# Fitting a small sheet against a helical surface

How do you cover a protein surface where greasy side chains sit among charged ones? This site, on a xylose isomerase-like TIM barrel domain-containing protein from Streptomycetaceae, is built mostly from helices. It mixes valines and leucines with histidines, arginines and an aspartate, so a binder has to bury the nonpolar groups without stranding the polar ones.

The target: MSTLREGGRARQRRDDRTPAARRPAIRFGGIGDEAAPDLAGQIDALEQLGWRELELRTVDGVWVADLHTRQVRSIATTLKRHGIRVSGLASRIGNWASDITGDPTADVLEFHRLAVRAELLGTDRIRIMSYPNATGLPAAEWRRLALERMHGFAIGAEHGNQVVLHENCAGWGGSSIENTLDLMTSVDNPGLRLLHDTGNGVPYGYDGFELLRRSVEYVDHVHIKDAVGDGERTRYVLPGTGDARLAESLRLLTARGWRGGWSLEPHLATRPHEGLAADGRSENGSESGFVAAGRALTALVEREVLPHSPGWRLVPGGLAWEAPTPRQAEPADASADAAVGVASGAH

The starting design, an 86-residue minibinder: SSSDKYKAVIIKIEEGRYDVYIIERGEPSDPENAVETFRDVYLQILRDSEGKLRLVGVFLEVDDVEFDLIVTFDDEGNYTTEVEEV

The two are predicted to dock like this:
């Protein structure tokens, strides 16, 4: 009898015939529930920015893993009609509320639910974190348990032709630069890659630019966030107005020929997954804090990134790279910011 | 039954997708001997917080209705299944 599921699902790569006509080497997008709770509002925010990449976390306050597959298919149809691609799915796996000593079953179920939804939505990317030390274990035991779980998800993702993206936030890998590198070198599996959040070094007490510089070869996706302060006094701000060394991080990506997605996560709107009130609404009153942050990102890139990034230019929805003509592409200070070649980013 | 003990035979269909056949120990590991079958499952094997072996995953049925699957084996090889529509 058939070895395939009823319902006709076969594993597929993303459909190359998708009508997203322009695929910049670096694609701007965002975590849409930062702009609005409903799908239509998330799409509207992206369209106001001319962007075509959506990172799904919640729709109408419901995590993607908890949406019925019928709803997910409807979302997929709607996104296709708007020419919007899904860059990845957010999860609760290993996040700040996780208990590393607890039963792993719920997180494994969430992973497999998201694997199903990733196929339906045309993405192979699932964001995870690496489990906080909720019970105060000795550091060596916390490490052992966290790496064991992360290795399991990496293997599961690899076997399913997917990638789990570890975000520097809570958990073993989010607690320091050294622990992030330890995670990547110890697990050492193509099913585990990094999602670099440009702003999370501020609340967690490390230099986000230095994390990126030391880990860029592992990075397949980027969250754009800027912040001031430290620890519990952190305040999130428009891209380019904070202390996260955002411009330097973006210049590093262009200088390395990095390719992939930059998802805006400004924390300037309502954060339904954390229950926090919105702030940073645009004074225009007709656009969300998300849209204002997206315009700030574009302005930052034009003013502070592109002048140091030969061969890169702003296009609708992101940055395109075009090999410069030799000797015409080498400005006087190119030795500090040399951009050569194309690096493999997100695959 | 004459045996209260079971085994799981897991056959890879493609990367990340498996058929699961629950078969009485002592029977050949042939799908025809399965007392319970789950097809085309996104599946992972783990131990729960009590140390029990589990097969954990999801599968789709007609019209893409999704079900959670949890198969738990006790220390004696008996098993339970939990199947829940998502």
């Amino acid at each position: 009898m058939s070895t395939l599921r009823e319902g006709g699902r076969a594993r597929q790569r993303r459909d190359d015939r998708t009508p997203a006509a322009r695929r910049p080497a670096i694609r701007f997008g965002g975590i849409g529930d930062e702009a609005a709770p409903d799908l239509a509002g998330q799409i509207d925010a992206l369209e106001q920015l001319g962007w075509r990449e959506l990172e799904l976390r919640t729709v109408d306050g419901v995590w993607v893993a908890d949406l019925h597959t019928r709803q997910v298919r409807s979302i997929a149809t709607t996104l296709k009609r708007h020419g919007i691609r899904v860059s990845g799915l957010a999860s609760r796996i290993g996040n700040w509320a996780s208990d590393i000593t607890g039963d792993p079953t719920a997180d494994v179920l969430e992973f497999h639910r998201l694997a199903v939804r990733a196929e339906l939505l045309g993405t192979d990317r699932i964001r995870i974190m690496s489990y906080p030390n909720a019970t105060g274990l000795p550091a060596a035991e916390w490490r052992r348990l966290a790496l064991e779980r992360m290795h399991g998800f990496a293997i599961g993702a690899e076997h399913g032709n997917q990638v789990v993206l570890h975000e520097n936030c809570a958990g073993w890998g989010g607690s320091s630069i050294e622990n992030t590198l330890d995670l990547m070198t110890s697990v050492d599996n193509p099913g585990l890659r990094l999602l670099h959040d440009t702003g999370n070094g501020v609340p967690y007490g490390y230099d986000g630019f230095e994390l990126l510089r030391r880990s860029v070869e592992y990075v397949d996706h980027v969250h754009i966030k800027d912040a001031v302060g430290d620890g519990e006094r952190t305040r999130y701000v428009l891209p380019g107005t904070g202390d996260a060394r955002l411009a330097e991080s973006l210049r590093l990506l262009t200088a390395r020929g990095w390719r992939g997605g930059w998802s805006l996560e400004p924390h300037l709107a309502t954060r339904p997954h954390e229950g926090l009130a919105a702030d940073g609404r645009s004074e225009n009153g007709s656009e969300s804090g998300f849209v204002a942050a997206g315009r700030a990102l574009t302005a930052l890139v034009e003013r502070e990134v592109l002048p140091h990034s030969p061969g890169w230019r702003l296009v609708p929805g992101g940055l395109a790279w075009e090999a410069p003509t030799p000797r015409q592409a080498e400005p006087a200070d190119a030795s500090a910011d040399a951009a050569v070649g194309v690096a493999s980013g997100a695959h | 039954s004459s045996s209260d003990k079971y085994k799981a035979v897991i056959i890879k269909i493609e990367e990340g997708r498996y058929d699961v056949y629950i078969i009485e120990r002592g029977e050949p590991s042939d799908p025809e001997n399965a007392v319970e079958t789950f097809r085309d499952v996104y599946l992972q094997i783990l131990r729960d917080s009590e140390g029990k072996l589990r097969l954990v995953g999801v599968f789709l049925e007609v019209d893409d209705v999704e079900f959670d699957l949890i198969v738990t084996f006790d220390d004696e090889g008996n098993y339970t299944t939990e199947v829940e529509e998502v």

Every structure here is computed, and every effect on binding is judged from those models rather than measured. Each trial makes two swaps in the current lead, the best binder so far, so an outcome belongs to the pair.

## The rim and the middle strands

Trial 1. Would I regret ordering E15Y with L60Y?

Result: Probably; predicted binding gets worse. In a binder loop, Glu15 rests against target His159 and Asn161. Tyr15 keeps both, adds Gly160 and hydrogen-bonds to the backbone of Glu158. On strand 5, Tyr60 retains leucine's contact with target Val116 but loses Arg5. Elsewhere, binder Tyr42 gives up its hydrogen bond to target Glu119, so the gains in the loop may come at the sheet's expense. The starting design stays the lead.

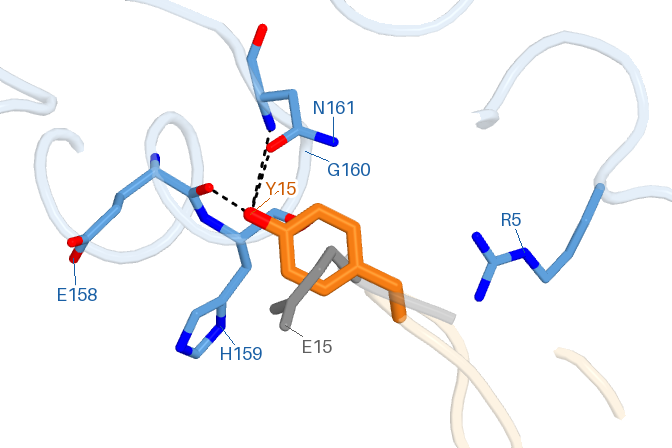
E15Y near target Glu158, His159 and Asn161, with the old side chain gray, the new one orange and target residues blue. The close-ups each come from a single predicted structure, whose polar contacts are dashed; the text follows the consensus of the predictions, so the two can differ.

Trial 2. Is the effect of Y42Q with Q44H on affinity enhancing, neutral or detrimental?

Result: Enhancing, in the prediction. On strand 3, binder Tyr42 touches target Arg5, His112, Ala115, Val116 and Glu119, whereas Gln42 keeps only His112. On strand 4, His44 inherits glutamine's contacts with target Val108 and His112, adds Phe111, and hydrogen-bonds to His112 and the backbone of Gly152. The binder shifts position. A ring that can both pack and hydrogen-bond plausibly suits this partly polar patch. Both swaps carry forward.

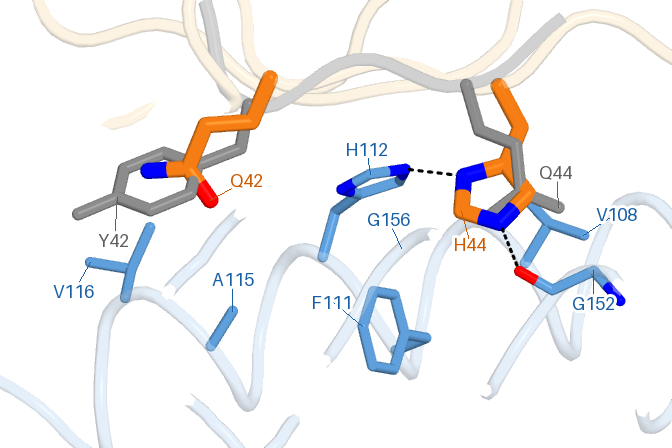
Q44H and Y42Q among target Val108, Phe111, His112, Val116 and Gly152.

Trial 3. Which better describes the R17I, G57K variant: a stronger binder than the current lead, or a weaker one?

Result: A far weaker one, as modelled. Binder Arg17, on strand 2, only grazes target Arg9, and binder Gly57, on strand 5, only grazes target Leu109 and His112. The variant cannot be placed reliably, so its contacts are unknown. One possibility is that lysine finds no room where glycine sat.

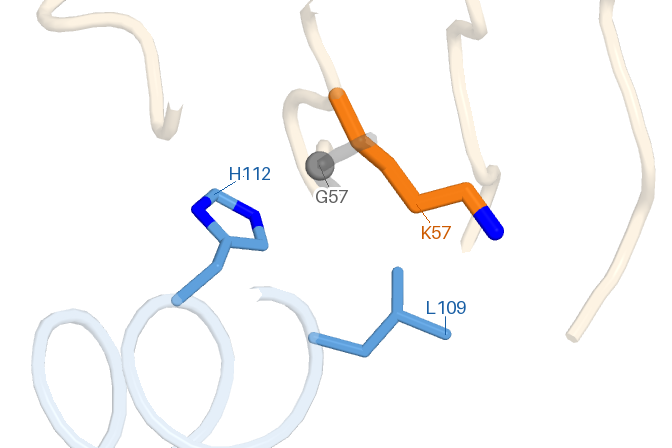
G57K beside target Leu109 and His112.

Trial 4. True or false: R54T with V56W would boost the binder's affinity.

Result: False; predicted affinity falls sharply. On the lead's strand 5, Arg54 hydrogen-bonds to target Thr105, while Val56 nestles against target Thr105, Val108 and Leu109. No dependable complex emerges after the swaps. Tryptophan may be too bulky for this close fit, though threonine's shorter reach could also matter.

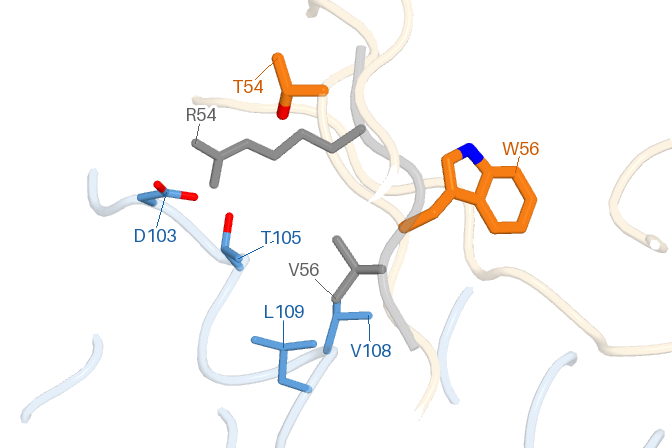
V56W and R54T facing target Asp103, Thr105, Val108 and Leu109.

## The flanking strands and the nonpolar patch

Trial 5. Before I order Q42L with E66K, does the pair hurt binding?

Result: Yes, predicted binding suffers badly. Binder Glu66, on strand 6, forms a salt bridge with target Arg117, but Lys66 finds no lasting partner. Placing a positive charge near arginines is a likely cost. The binder also moves: position 42 trades target His112 for His159, and binder Ser49 loses its hydrogen bonds to target Asp103.

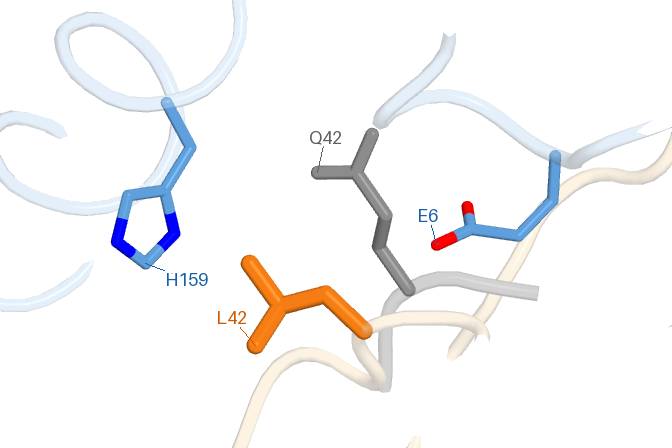
Q42L near target Glu6 and His159, with the old binder laid onto the new pose.

Trial 6. Is the R17D, L43I variant a stronger or weaker binder than the current lead?

Result: Weaker, by prediction. Binder Asp17 loses arginine's faint contact with target Arg9. In a binder loop, Ile43 brushes target His112 just as leucine does, and binder Ile70 even gains contact with target Leu109. These small changes do not explain the decline.

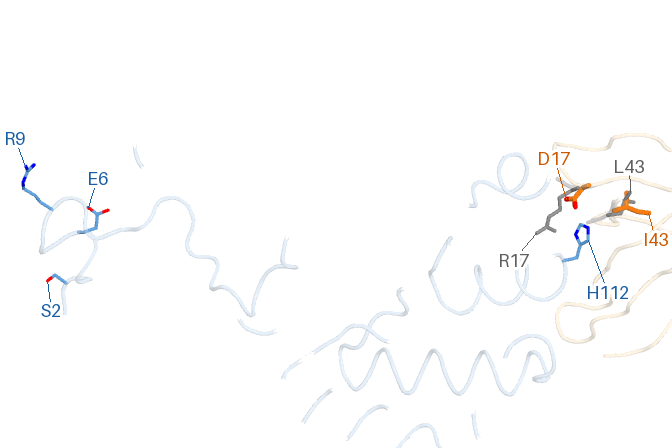
R17D and L43I with target Ser2, Glu6, Arg9 and His112.

Trial 7. Is R17Y with L46H something I'd regret ordering?

Result: Probably; computed binding gets much worse. Binder Leu46, on strand 4, lies against target Pro104 and Val108, while binder Arg17 is marginal to the interface. The variant has no trustworthy placement to inspect. A polar histidine may be a poor match for that nonpolar patch, but Tyr17 could share the blame.

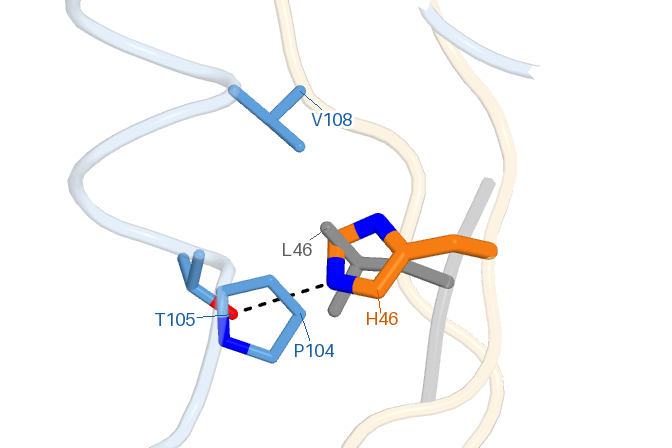
L46H beside target Pro104, Thr105 and Val108.

Trial 8. How would you classify E36V with L46V: enhancing, neutral or detrimental?

Result: Strongly enhancing for predicted affinity. Binder position 36, on strand 3, makes no sustained target contact before or after. Val46 touches the same target Pro104 and Val108 as leucine, but the binder settles differently. Its Gln42 reaches target His159, its Arg54 forms a salt bridge with target Asp103, and its His44 trades target Phe111 for Phe153 while losing the hydrogen bond to Gly152. The shorter valine may let the sheet seat better, although an indirect effect of Val36 is possible. Both swaps join the lead.

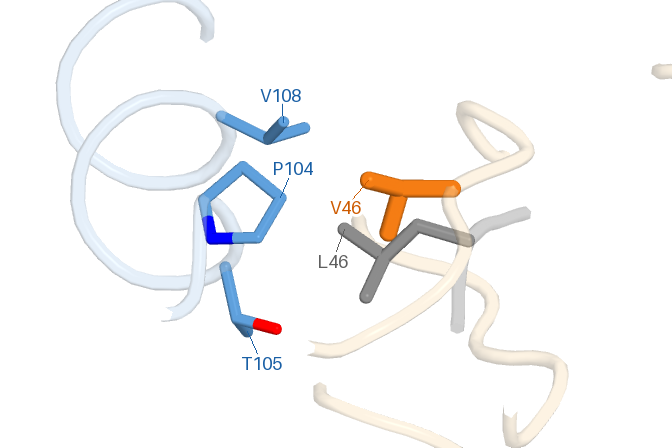
L46V beside target Pro104, Thr105 and Val108.

Trial 9. Which describes the H44R, V58W variant: stronger than the current lead, or weaker?

Result: Much weaker, in the model. Binder His44 sits among target Val108, His112, Gly152 and Phe153, and binder Val58, on strand 5, meets target His112 and Arg113. With both enlarged, no convincing bound arrangement appears. Crowding at the center of the interface is a reasonable guess.

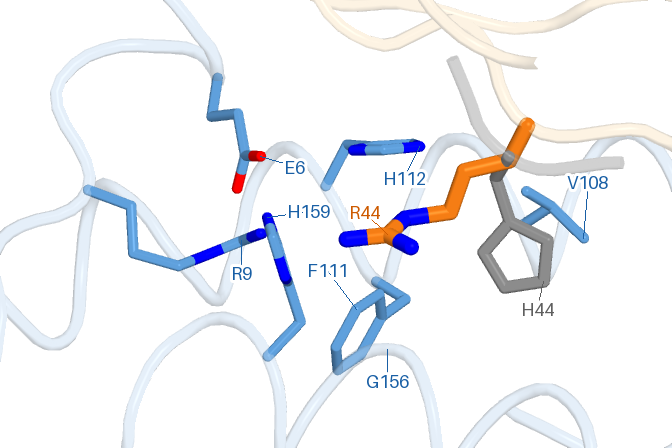
H44R with target Val108, Phe111, His112, Gly156 and His159.

## The charged borders

Trial 10. True or false: Q42N with D48H would raise affinity for the target.

Result: False; predicted affinity drops steeply. Binder Asp48, on strand 4, lies near target Asp103, so removing its negative charge might look helpful. Yet His48 hardly reaches that residue, and Asn42 exchanges glutamine's contact with target His159 for a hydrogen bond to the backbone of Gly156. The binder shifts, losing the packing of its Ser49 against target Asp103 and its Arg54 against target Thr105. That loosening may outweigh any relief from repulsion.

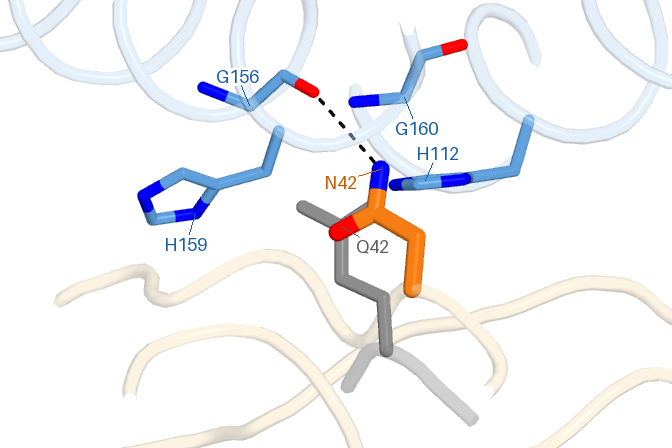
Q42N near target His112, Gly156, His159 and Gly160.

Trial 11. Before R17A and R54K go on the order sheet, do they hurt binding?

Result: No, the predicted effect is essentially neutral. In this lead, binder Arg17 hydrogen-bonds to target His159, a link that alanine loses. Lys54 still rests on target Thr105 but lacks arginine's hydrogen bond to it and the salt bridge to Asp103. Binder Val58 gains contact with target Val116. The lost polar links appear dispensable or offset, and the lead is unchanged.

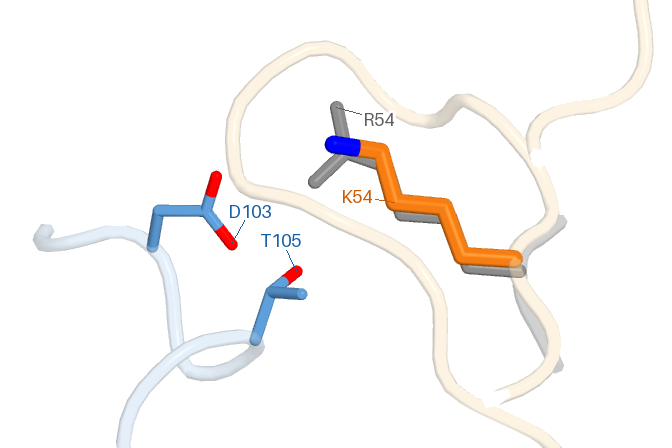
R54K beside target Asp103 and Thr105.

Trial 12. Does the E66S, D68Y variant bind more strongly or more weakly than the current lead?

Result: Far more weakly, by prediction. On binder strand 6, Glu66 pairs with target Arg117 and Asp68 with target Arg113. Ser66 has no stable contact, Tyr68 keeps only the packing against target Leu109, and the binder moves. Losing both salt bridges is the likely cause, echoing the charge reversal in trial 5.

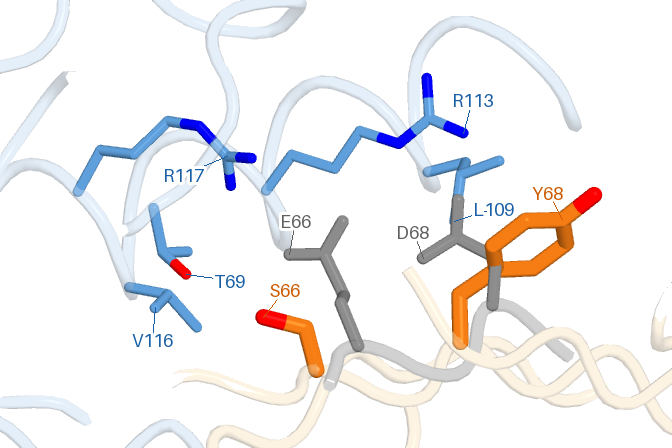
D68Y and E66S opposite target Thr69, Leu109, Arg113 and Arg117.

Trial 13. Would I regret ordering Q42S with D64Y?

Result: Not really; predicted binding is about the same. Binder Ser42 keeps only a trace of glutamine's contact with target His159. On strand 6, Tyr64 replaces aspartate's salt bridge to target Arg73 with a hydrogen bond, keeps a backbone hydrogen bond to Thr69 and reaches Leu120. New packing may compensate for the missing charge. Neither swap is kept.

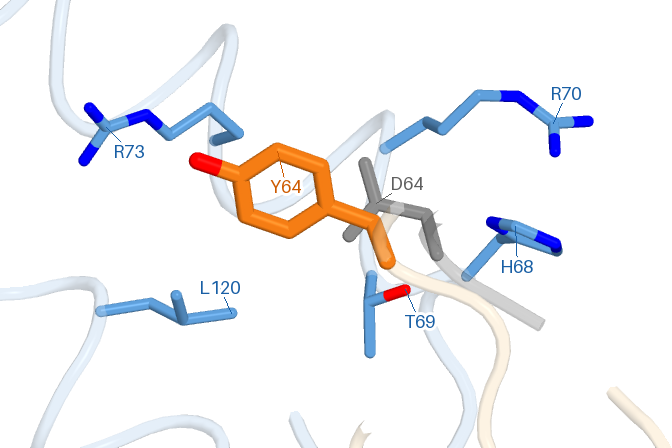
D64Y among target Thr69, Arg70, Arg73 and Leu120.

## Strand 5 and its neighbors across the sheet

Trial 14. Is G57A with V62P enhancing, neutral or detrimental for affinity?

Result: Neutral, as computed. Both positions lie on binder strand 5. Ala57 skims target Leu109 as glycine does, and position 62 has no persistent target contact as valine or proline. The tolerance of a methyl group at 57 says little about the much longer lysine tried earlier. The lead stands.

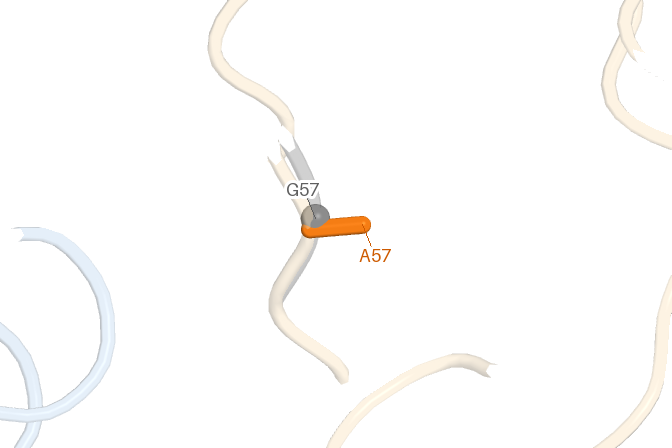
G57A, with no target residue close enough to be drawn.

Trial 15. Is the Q42H, V58F variant better described as stronger or weaker than the current lead?

Result: Much weaker, in the prediction. Binder His42 adds target Gly156 to the existing His159 contact, and Phe58 adds target Val116 to valine's His112 and Arg113. Meanwhile, binder Arg54 loses its salt bridge to target Asp103 and its packing against Thr105. Trial 11 tolerates losing that bridge, so it is unlikely to be the whole explanation. The large ring at 58 may disturb how the sheet sits.

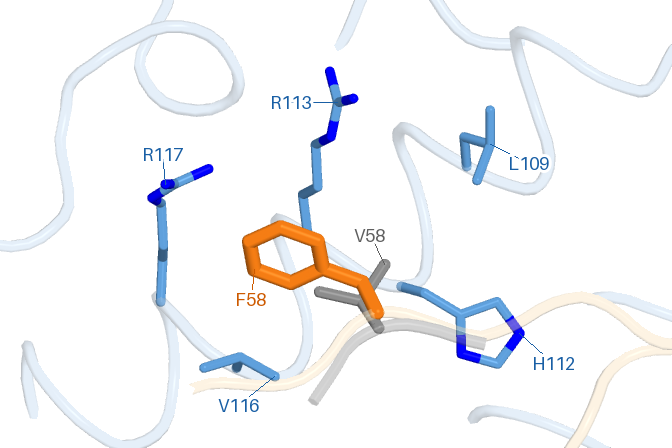
V58F against target Leu109, His112, Arg113 and Val116.

Trial 16. True or false: R17Q with D48E would boost affinity.

Result: False; modelled affinity goes far down. The lead's Arg17 hydrogen-bonds to target His159, and its Asp48 sits near target Asp103. The variant's position on the target is too uncertain to read contacts from. Since Arg17 is replaceable in trial 11, suspicion falls on the longer Glu48, which could bring like charges closer.

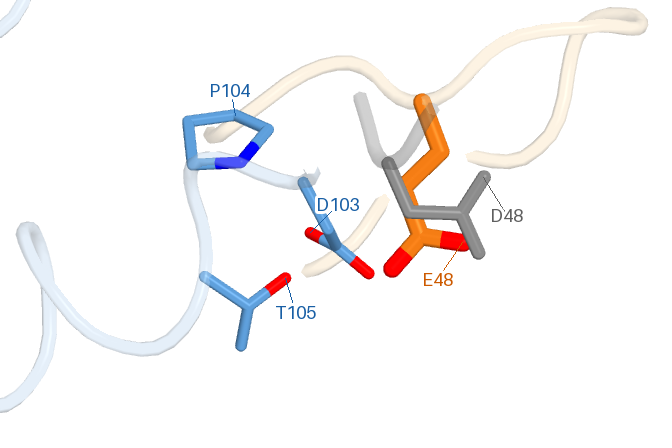
D48E near target Asp103, Pro104 and Thr105, with the variant laid onto the earlier design's pose.

Trial 17. Before I order Q42Y with V62F, do they hurt binding?

Result: No, they are predicted to help. Binder Gln42 touches only target His159, while Tyr42 spreads across His112, Ile155, Gly156 and His159. Binder Val58 gains target Val116, and Phe62, like valine, makes no lasting contact. The tyrosine is therefore the likelier contributor. It restores the starting residue with largely different partners, suggesting that a side chain's value depends on how the binder sits. Both swaps are kept.

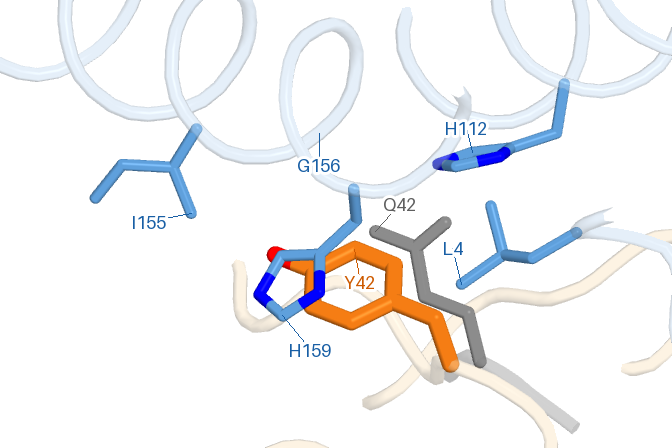
Q42Y with target His112, Ile155, Gly156 and His159.

## The whole interface

The best design comes from trial 17. It differs from the start by E36V, Q44H, L46V and V62F, and is predicted to bind far better, with a confidently modelled interface.

Its sequence: SSSDKYKAVIIKIEEGRYDVYIIERGEPSDPENAVVTFRDVYLHIVRDSEGKLRLVGVFLEFDDVEFDLIVTFDDEGNYTTEVEEV

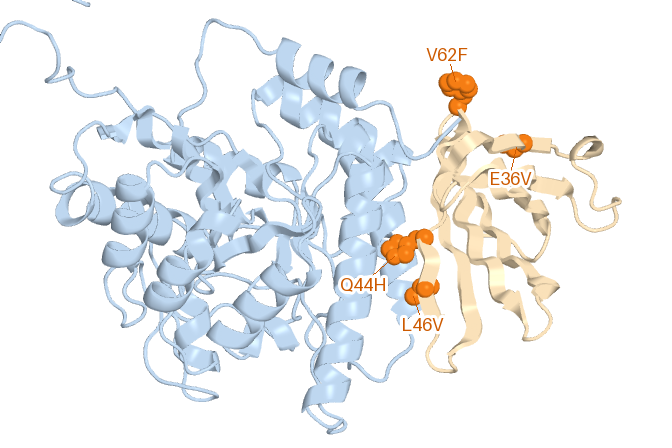
The final complex, with the target pale blue, the binder pale orange and side chains that differ from the start as orange spheres.

What does this target want? The predictions favor compact nonpolar side chains at the center: binder Val46, Val56 and Val58 cover the target helix from Pro104 to Val116, flanked by binder Leu60 and Ile70. Beside them, the models favor rings, with binder His44 packing and hydrogen-bonding at target His112 and Gly152, and binder Tyr42 extending to target His159. On strand 6, they favor acids at 66 and 68, facing target Arg113 and Arg117.

Binder positions 54 and 64 appear more forgiving, since each can lose a salt bridge in a variant predicted to bind about as well. With the caution that every swap comes paired, the predictions argue against large aromatics at 56 or 58, arginine at 44, histidine at 46, histidine or glutamate at 48, and removing the negative charge at 66 and 68.